Researcher: This site lies mostly on strands, where greasy side chains mingle with charged ones, and a binder must repay the cost of stripping water from both. The target is a DUF2914 domain-containing protein from a hydrothermal vent metagenome.

Its sequence is: MTEADDSLGKIYFFTNIRDLTGDTIIHRWIYKGKVKAEISFNIKGKRWRVWSSKNLWHTWTGQWKVEVVNQQNELLLTKIFEFRTVPLKKGTGKKNG

The starting 73-residue minibinder is: QNNFDAVFLFGRKSRKLFKRLMRLFKKGTSESEIKKEAKRKLREYDEEFERNEELLEDAADFFIEIVQEELNQ

The two are predicted to dock like this:
Amino acid sequence: MTEADDSLGKIYFFTNIRDLTGDTIIHRWIYKGKVKAEISFNIKGKRWRVWSSKNLWHTWTGQWKVEVVNQQNELLLTKIFEFRTVPLKKGTGKKNG
Amino acid sequence: QNNFDAVFLFGRKSRKLFKRLMRLFKKGTSESEIKKEAKRKLREYDEEFERNEELLEDAADFFIEIVQEELNQ
Repeated sequence: MTEADDSLGKIYFFTNIRDLTGDTIIHRWIYKGKVKAEISFNIKGKRWRVWSSKNLWHTWTGQWKVEVVNQQNELLLTKIFEFRTVPLKKGTGKKNG
Repeated sequence: QNNFDAVFLFGRKSRKLFKRLMRLFKKGTSESEIKKEAKRKLREYDEEFERNEELLEDAADFFIEIVQEELNQ
């Protein structure tokens, strides 16, 4: 399980997709059972790289998942991460040096 | 499973890499040297990049593309 930090930017989900030319692939971002975003990609090559991203608000801590599904809504892959906030101090930079 | 390599690139680490690549581009560093630096940092993020050079190459290209888009604004 991978941890994420909300104070310093977006979370990206990157996929390198092989041998699905012609398919539509969807990144589905899910938090507490609710779909927060869906991004669709038309796969046009033997090796096709796509990504999606999401800004996470500090109150959206906990488990997230991103599902990779096709246009028939078949689940192809699920990746899970745990979103945790760092201390909410202003000017948080190299404090943990 | 065999059709996908997937990785999360997280806010703090992603932001550090983004800023580093921005700085290198602004200094006039060649894209090939910038890509070497991106790959070096990405290997620190996740062991999967050590095992999958193709995924590493693609992730580095992703970050370079995003940085270049930002610089063109």

Modeller: Every structure and outcome here is a prediction, with no measured affinity behind it. The starting design finds no reliable placement on the target.

Researcher: Is the binder worse after N3Y/F62M?

Modeller: No, it is predicted to bind better, and a defined pose appears. Binder Tyr3, in a loop, pairs its backbone with target Arg18 and rests on Leu20. Binder Met62, in the fourth helix, lies against target Phe14. Either could be responsible, and both carry forward.

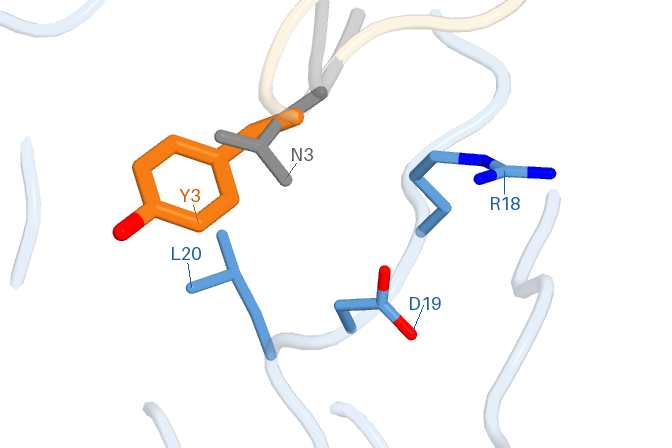
N3Y beside target Arg18, Asp19 and Leu20, with the old side chain gray, the new one orange and target residues blue. Here and below, any dashes link polar atoms that lie close in one sampled model; some don't hold up in repeat predictions, and the text doesn't count them.

Researcher: Is binding gained or reduced with A6N/V7L?

Modeller: Reduced, in the prediction, and the pose becomes uncertain. In the binder's strand, Ala6 pairs with target Asn16, while Val7 touches target Phe13, Thr15 and Leu77. Larger side chains may crowd this pairing.

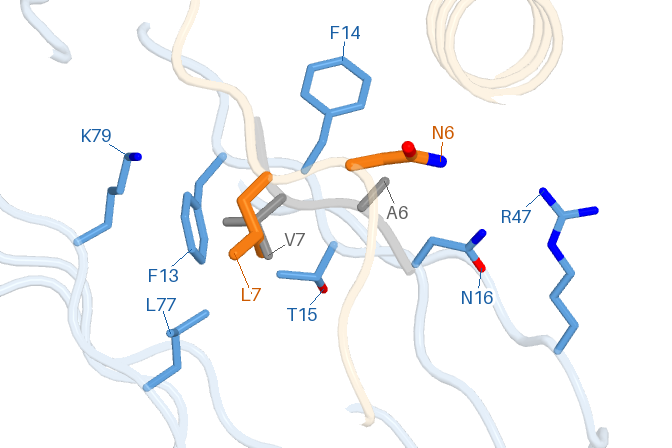
A6N/V7L near target Phe13, Thr15, Asn16 and Leu77.

Researcher: Would F4K/R12V be preferred over the best design so far?

Modeller: No, the reference is predicted to bind better, and the variant has no dependable placement. Binder Phe4 nestles among target Thr15, Ile17, Val68, Leu76 and Leu77, probably a poor home for lysine's charge. Binder Arg12's contact with target Glu3 may also count.

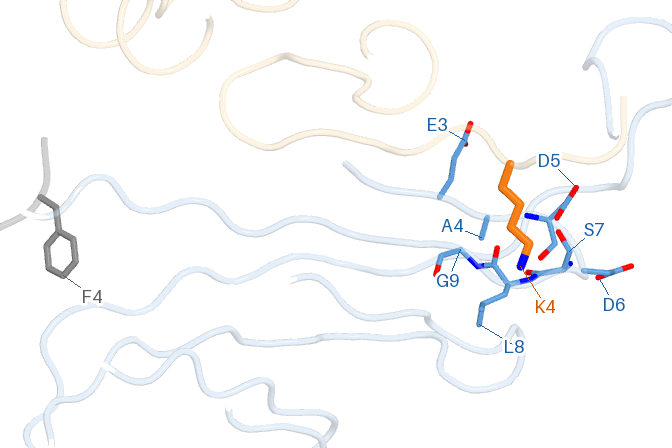
F4K laid onto the earlier design's pose, with target Glu3 through Gly9.

Researcher: Does F8R/I66F weaken the interaction?

Modeller: Yes, greatly, by prediction, leaving no clear pose. Binder Phe8 pairs with and leans on target Phe14, and binder Ile66 meets target Tyr12 and Trp51. Added charge or added bulk could upset these aromatic contacts.

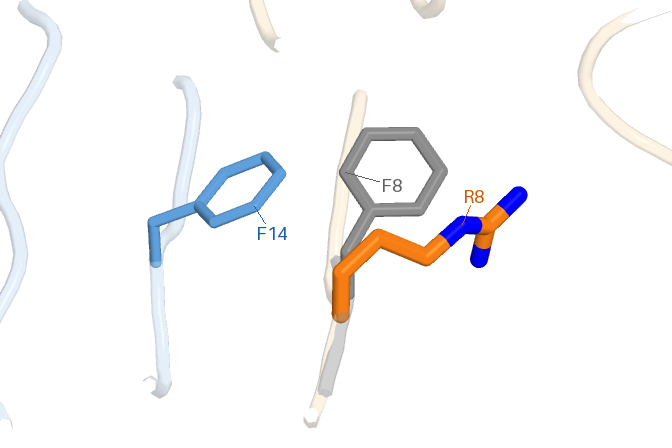
F8R beside target Phe14.

Researcher: Will F10Y/M62E let the binder engage more strongly?

Modeller: No, far less strongly in the model, with no settled pose. Binder Phe10 pairs with target Tyr12 through backbone atoms that tyrosine also has. The likelier problem is binder Glu62, which would bring a carboxylate against target Phe14.

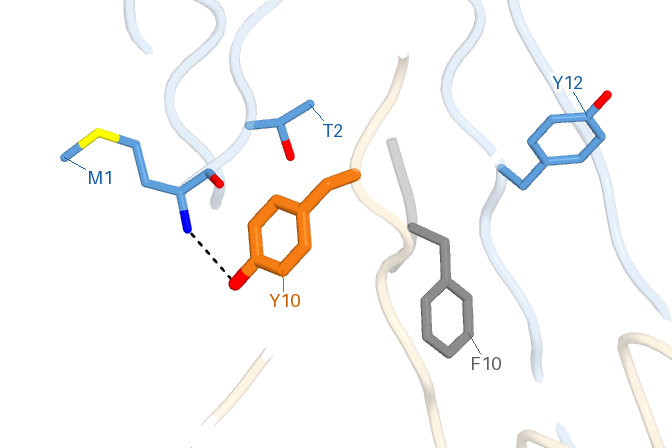
F10Y with target Met1, Thr2 and Tyr12.

Researcher: Characterise the effect of F4N/M62L.

Modeller: Unfavourable: predicted binding suffers and the placement is unreliable. Asparagine is small and polar for the greasy target patch that binder Phe4 covers. Leucine keeps binder position 62 nonpolar, though its branching may fit target Phe14 differently.

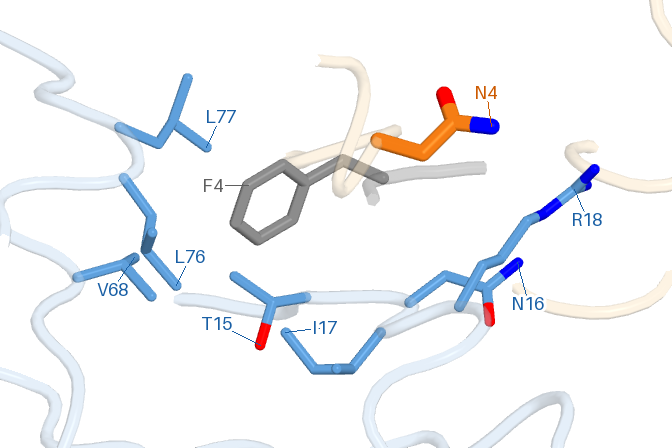
F4N near target Thr15, Ile17, Val68, Leu76 and Leu77.

Researcher: Is the binder worse after A6I/D61S?

Modeller: Yes, it is expected to bind worse, without a firm pose. Isoleucine adds bulk where binder Ala6 pairs with target Asn16, and serine cannot replace binder Asp61's salt bridge to target Arg49.

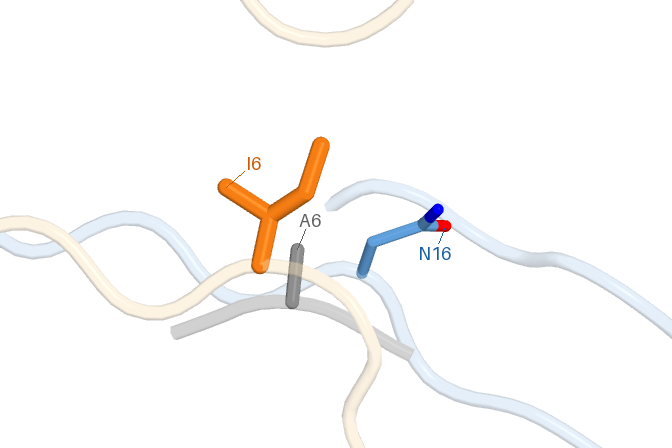
A6I beside target Asn16.

Researcher: Does F4Y/D58N gain or reduce binding?

Modeller: It reduces predicted binding, and the pose is in doubt. Binder Tyr4 would carry a hydroxyl into the nonpolar patch. Binder Asp58 hydrogen-bonds to target Asn16 and forms a salt bridge with Arg49, and asparagine could keep only the former.

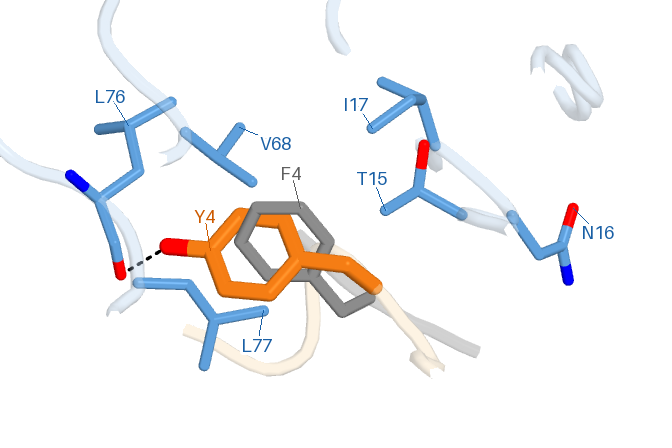
F4Y near target Ile17, Val68, Leu76 and Leu77.

Researcher: Would F10H/D61S be the preferred design?

Modeller: No, the prediction favours the reference, and the variant is not reliably placed. Binder Asp61's bridge to target Arg49 is removed again. Histidine could still pair with target Tyr12 as binder Phe10 does, so the contacts say little about that mutation.

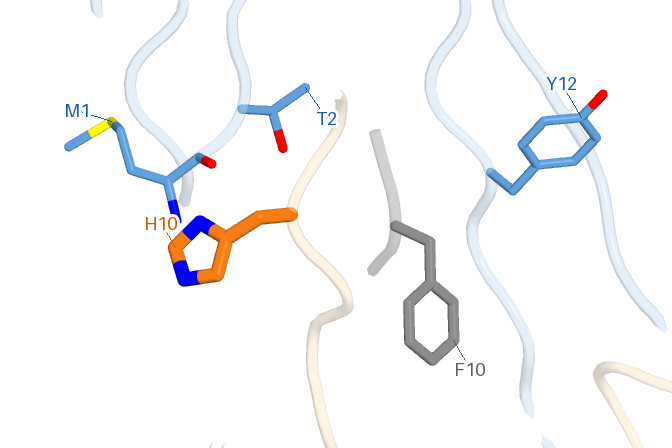
F10H laid onto the earlier design's pose, with target Met1, Thr2 and Tyr12.

Researcher: Does D5S/D58F weaken the interaction?

Modeller: Yes, the modelled interaction weakens and no clear pose remains. Binder Asp5 bridges to target Arg18 and Arg47, and binder Asp58 to Arg49. Removing both acids probably leaves this positive surface poorly matched.

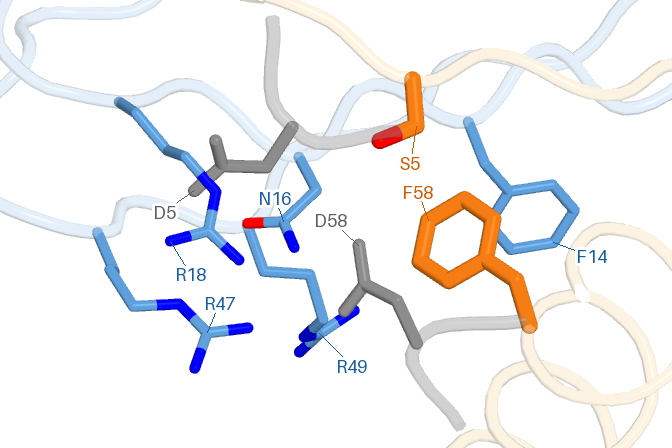
D5S/D58F with target Asn16, Arg18, Arg47 and Arg49.

Researcher: Will Y3F/F4Q give stronger engagement?

Modeller: No, weaker by prediction, with an uncertain placement. Phenylalanine could plausibly keep binder Tyr3's contacts with target Arg18 and Leu20, so suspicion falls on swapping binder Phe4's ring for a polar amide.

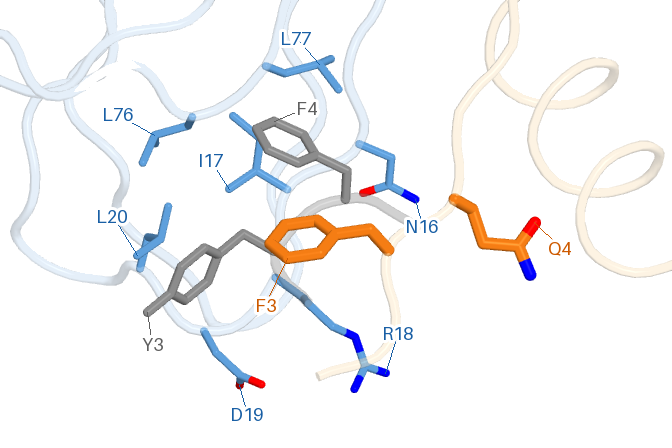
Y3F/F4Q laid onto the earlier design's pose, near target Ile17, Arg18, Leu20 and Leu76.

Researcher: How would you characterise F4Y/D58Y?

Modeller: Unfavourable: computed binding suffers and the pose is unresolved. Binder position 4 again gains a hydroxyl, while binder position 58 trades its charge pairing with target Arg49 for a bulky ring. Their effects cannot be separated.

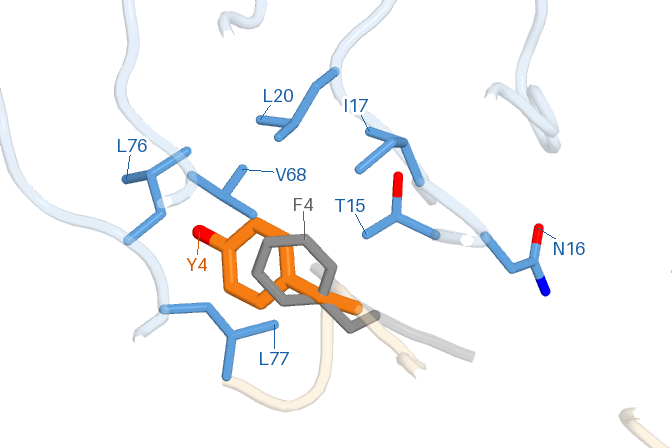
F4Y near target Ile17, Leu20, Val68 and Leu76.

Researcher: Is the binder worse after V7A/K13R?

Modeller: No, it is predicted to bind far better. Binder Val7's packing against target Phe13, Thr15 and Leu77 gives way to a backbone hydrogen bond from Ala7 to Phe14. Binder Phe8, which held that bond, now sits among target Phe13, Val66, Lys79 and Phe81, so the strand seems to slip by one residue here. Binder Ala59 also reaches target Phe14, and binder Glu54 bridges to Arg18. Binder position 13 makes no lasting contact either way, which points to Ala7 without proving it. Both mutations stay.

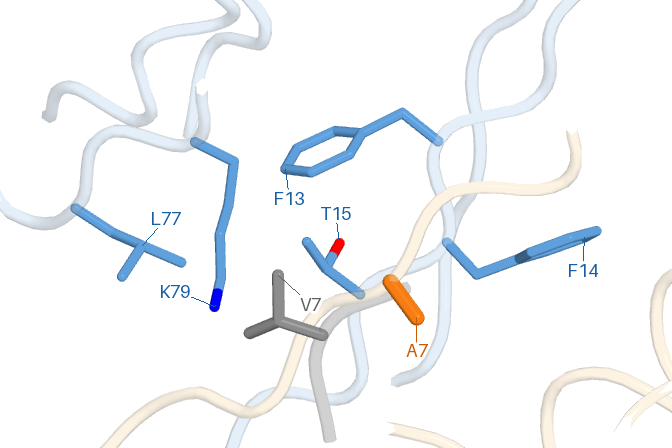
V7A with target Phe13, Phe14, Thr15 and Leu77.

Researcher: Is binding gained or reduced with F8R/K19R?

Modeller: Sharply reduced, in the model. Binder Arg8 abandons the pocket around target Phe13 and Phe81 and pairs with Phe14, displacing binder Ala7 as the pose moves. Binder position 19 has no lasting contact before or after. Both designs containing Arg8 fare badly, suggesting that charge suits this position poorly.

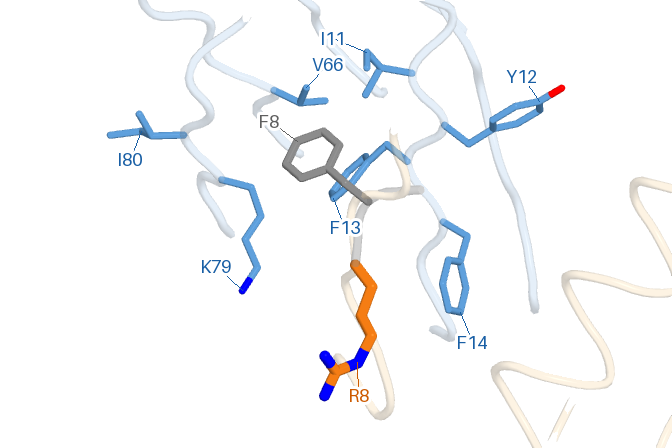
F8R near target Phe13, Phe14, Val66 and Lys79.

Researcher: Would E54R/E65Q be preferred over the best design so far?

Modeller: Yes, it is predicted to bind better, and both mutations are kept. In the binder's fourth helix, Glu54's bridges to target Arg18 and Arg47 disappear, as does Glu65's to Arg49. Binder Arg54 lies against target Arg18 despite their like charges, and Gln65 makes no lasting contact. Arginines can stack, but these contacts do not explain the gain.

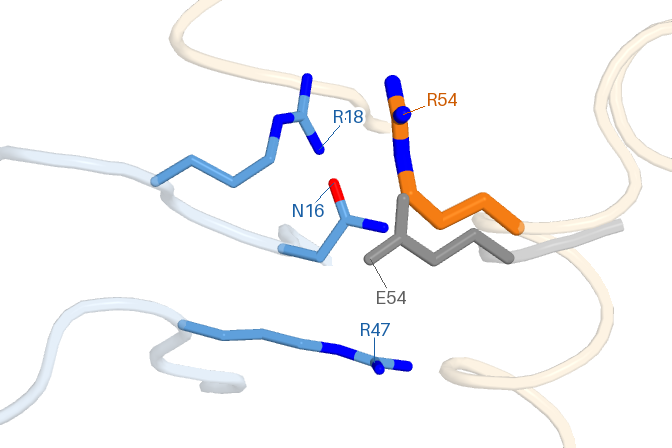
E54R with target Asn16, Arg18 and Arg47.

Researcher: Does D5S/F49V weaken the interaction?

Modeller: Yes, greatly, by prediction. Binder Ser5 hydrogen-bonds to target Asn16 and Arg47 but lacks Asp5's salt bridge to Arg18. Binder Phe49 only grazes target Phe14, and valine loses even that. The pose moves, with binder Phe8 pairing with target Phe14 again and binder Phe4 leaving Leu20 and Ile25.

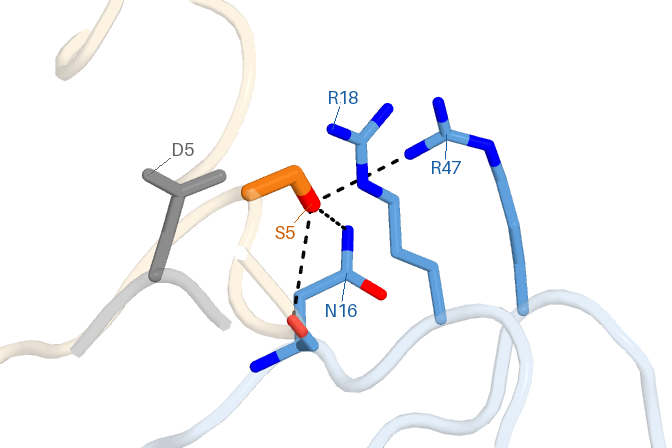
D5S with target Asn16, Arg18 and Arg47.

Researcher: Will D5S/N52D let the binder engage more strongly?

Modeller: No, far less strongly in the prediction. Binder Ser5 keeps hydrogen bonds to target Asn16 and touches Arg18, but without a charge to offer it. Binder loop position 52 stays out of steady contact. Binder Phe4 loses target Ile25, and binder Leu9 loses Phe14.

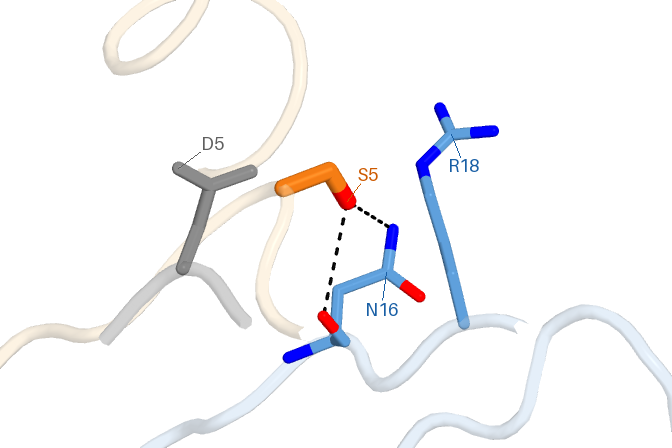
D5S beside target Asn16 and Arg18.

Researcher: Characterise the effect of D5S/S14G.

Modeller: Strongly unfavourable for predicted binding. Besides the lost bridge to target Arg18, binder Gly14 gives up Ser14's hydrogen bond to the target Lys10 backbone and its contact with Tyr12. Glycine may also loosen the binder's first helix. The strand slides back toward its earlier pairing.

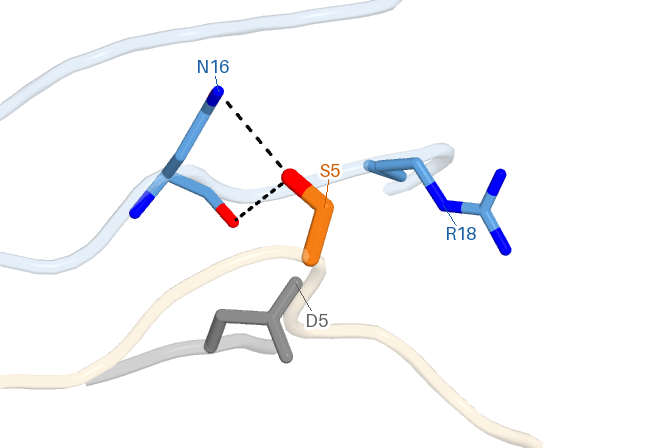
D5S with target Asn16 and Arg18.

Researcher: Is the binder worse after D5S/L9I?

Modeller: Yes, it is predicted to bind far worse. Binder Leu9 pairs with target Tyr12 and touches Phe14, whereas Ile9 faces Phe13, Lys79 and Phe81 in a shifted pose. Binder Ser5 again lacks the bridge to target Arg18. That recurring loss implicates the missing charge, although D5S never appears alone.

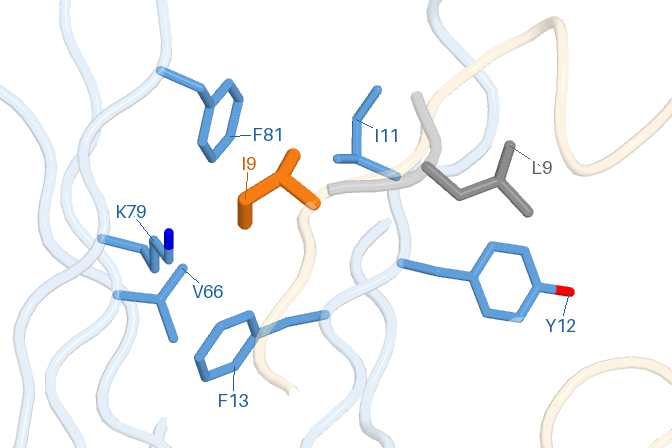
L9I, with the old binder laid onto the new pose, near target Tyr12, Phe13, Lys79 and Phe81.

Researcher: Which design is best overall?

Modeller: The one carrying N3Y/V7A/K13R/E54R/F62M/E65Q, which has a confident modelled interface and is predicted to bind far better than the start.

Its sequence is: QNYFDAAFLFGRRSRKLFKRLMRLFKKGTSESEIKKEAKRKLREYDEEFERNERLLEDAADMFIQIVQEELNQ

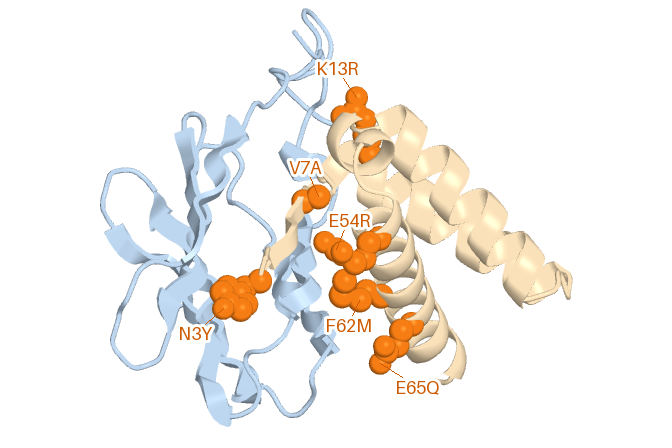
The final complex, with the target pale blue, the binder pale orange and side chains that differ from the start as orange spheres.

Researcher: What does this target want from a binder?

Modeller: The predictions favour a strand whose backbone pairs with target Tyr12, Phe14, Asn16 and Arg18, through binder Leu9, Ala7, Asp5 and Tyr3. Small residues suit binder positions 6 and 7. Binder Phe4 fills the nonpolar patch around target Ile17, Val68 and Leu76, while binder Phe8 and Phe10 cover the region around target Phe13, Ile11 and Phe81. From the helix, binder Met62, Phe63 and Ile66 supply nonpolar surface for target Tyr12, Phe14 and Trp51.

Acids are favoured at binder positions 5, 58 and 61, facing target Arg18, Arg47 and Arg49, though the acids at 54 and 65 appear dispensable. Since the mutations come in pairs, individual assignments remain inferences. On that footing, the predictions discourage polar or charged groups at binder positions 4, 8 and 62, extra bulk at 6 and 7, and removing Asp5's charge.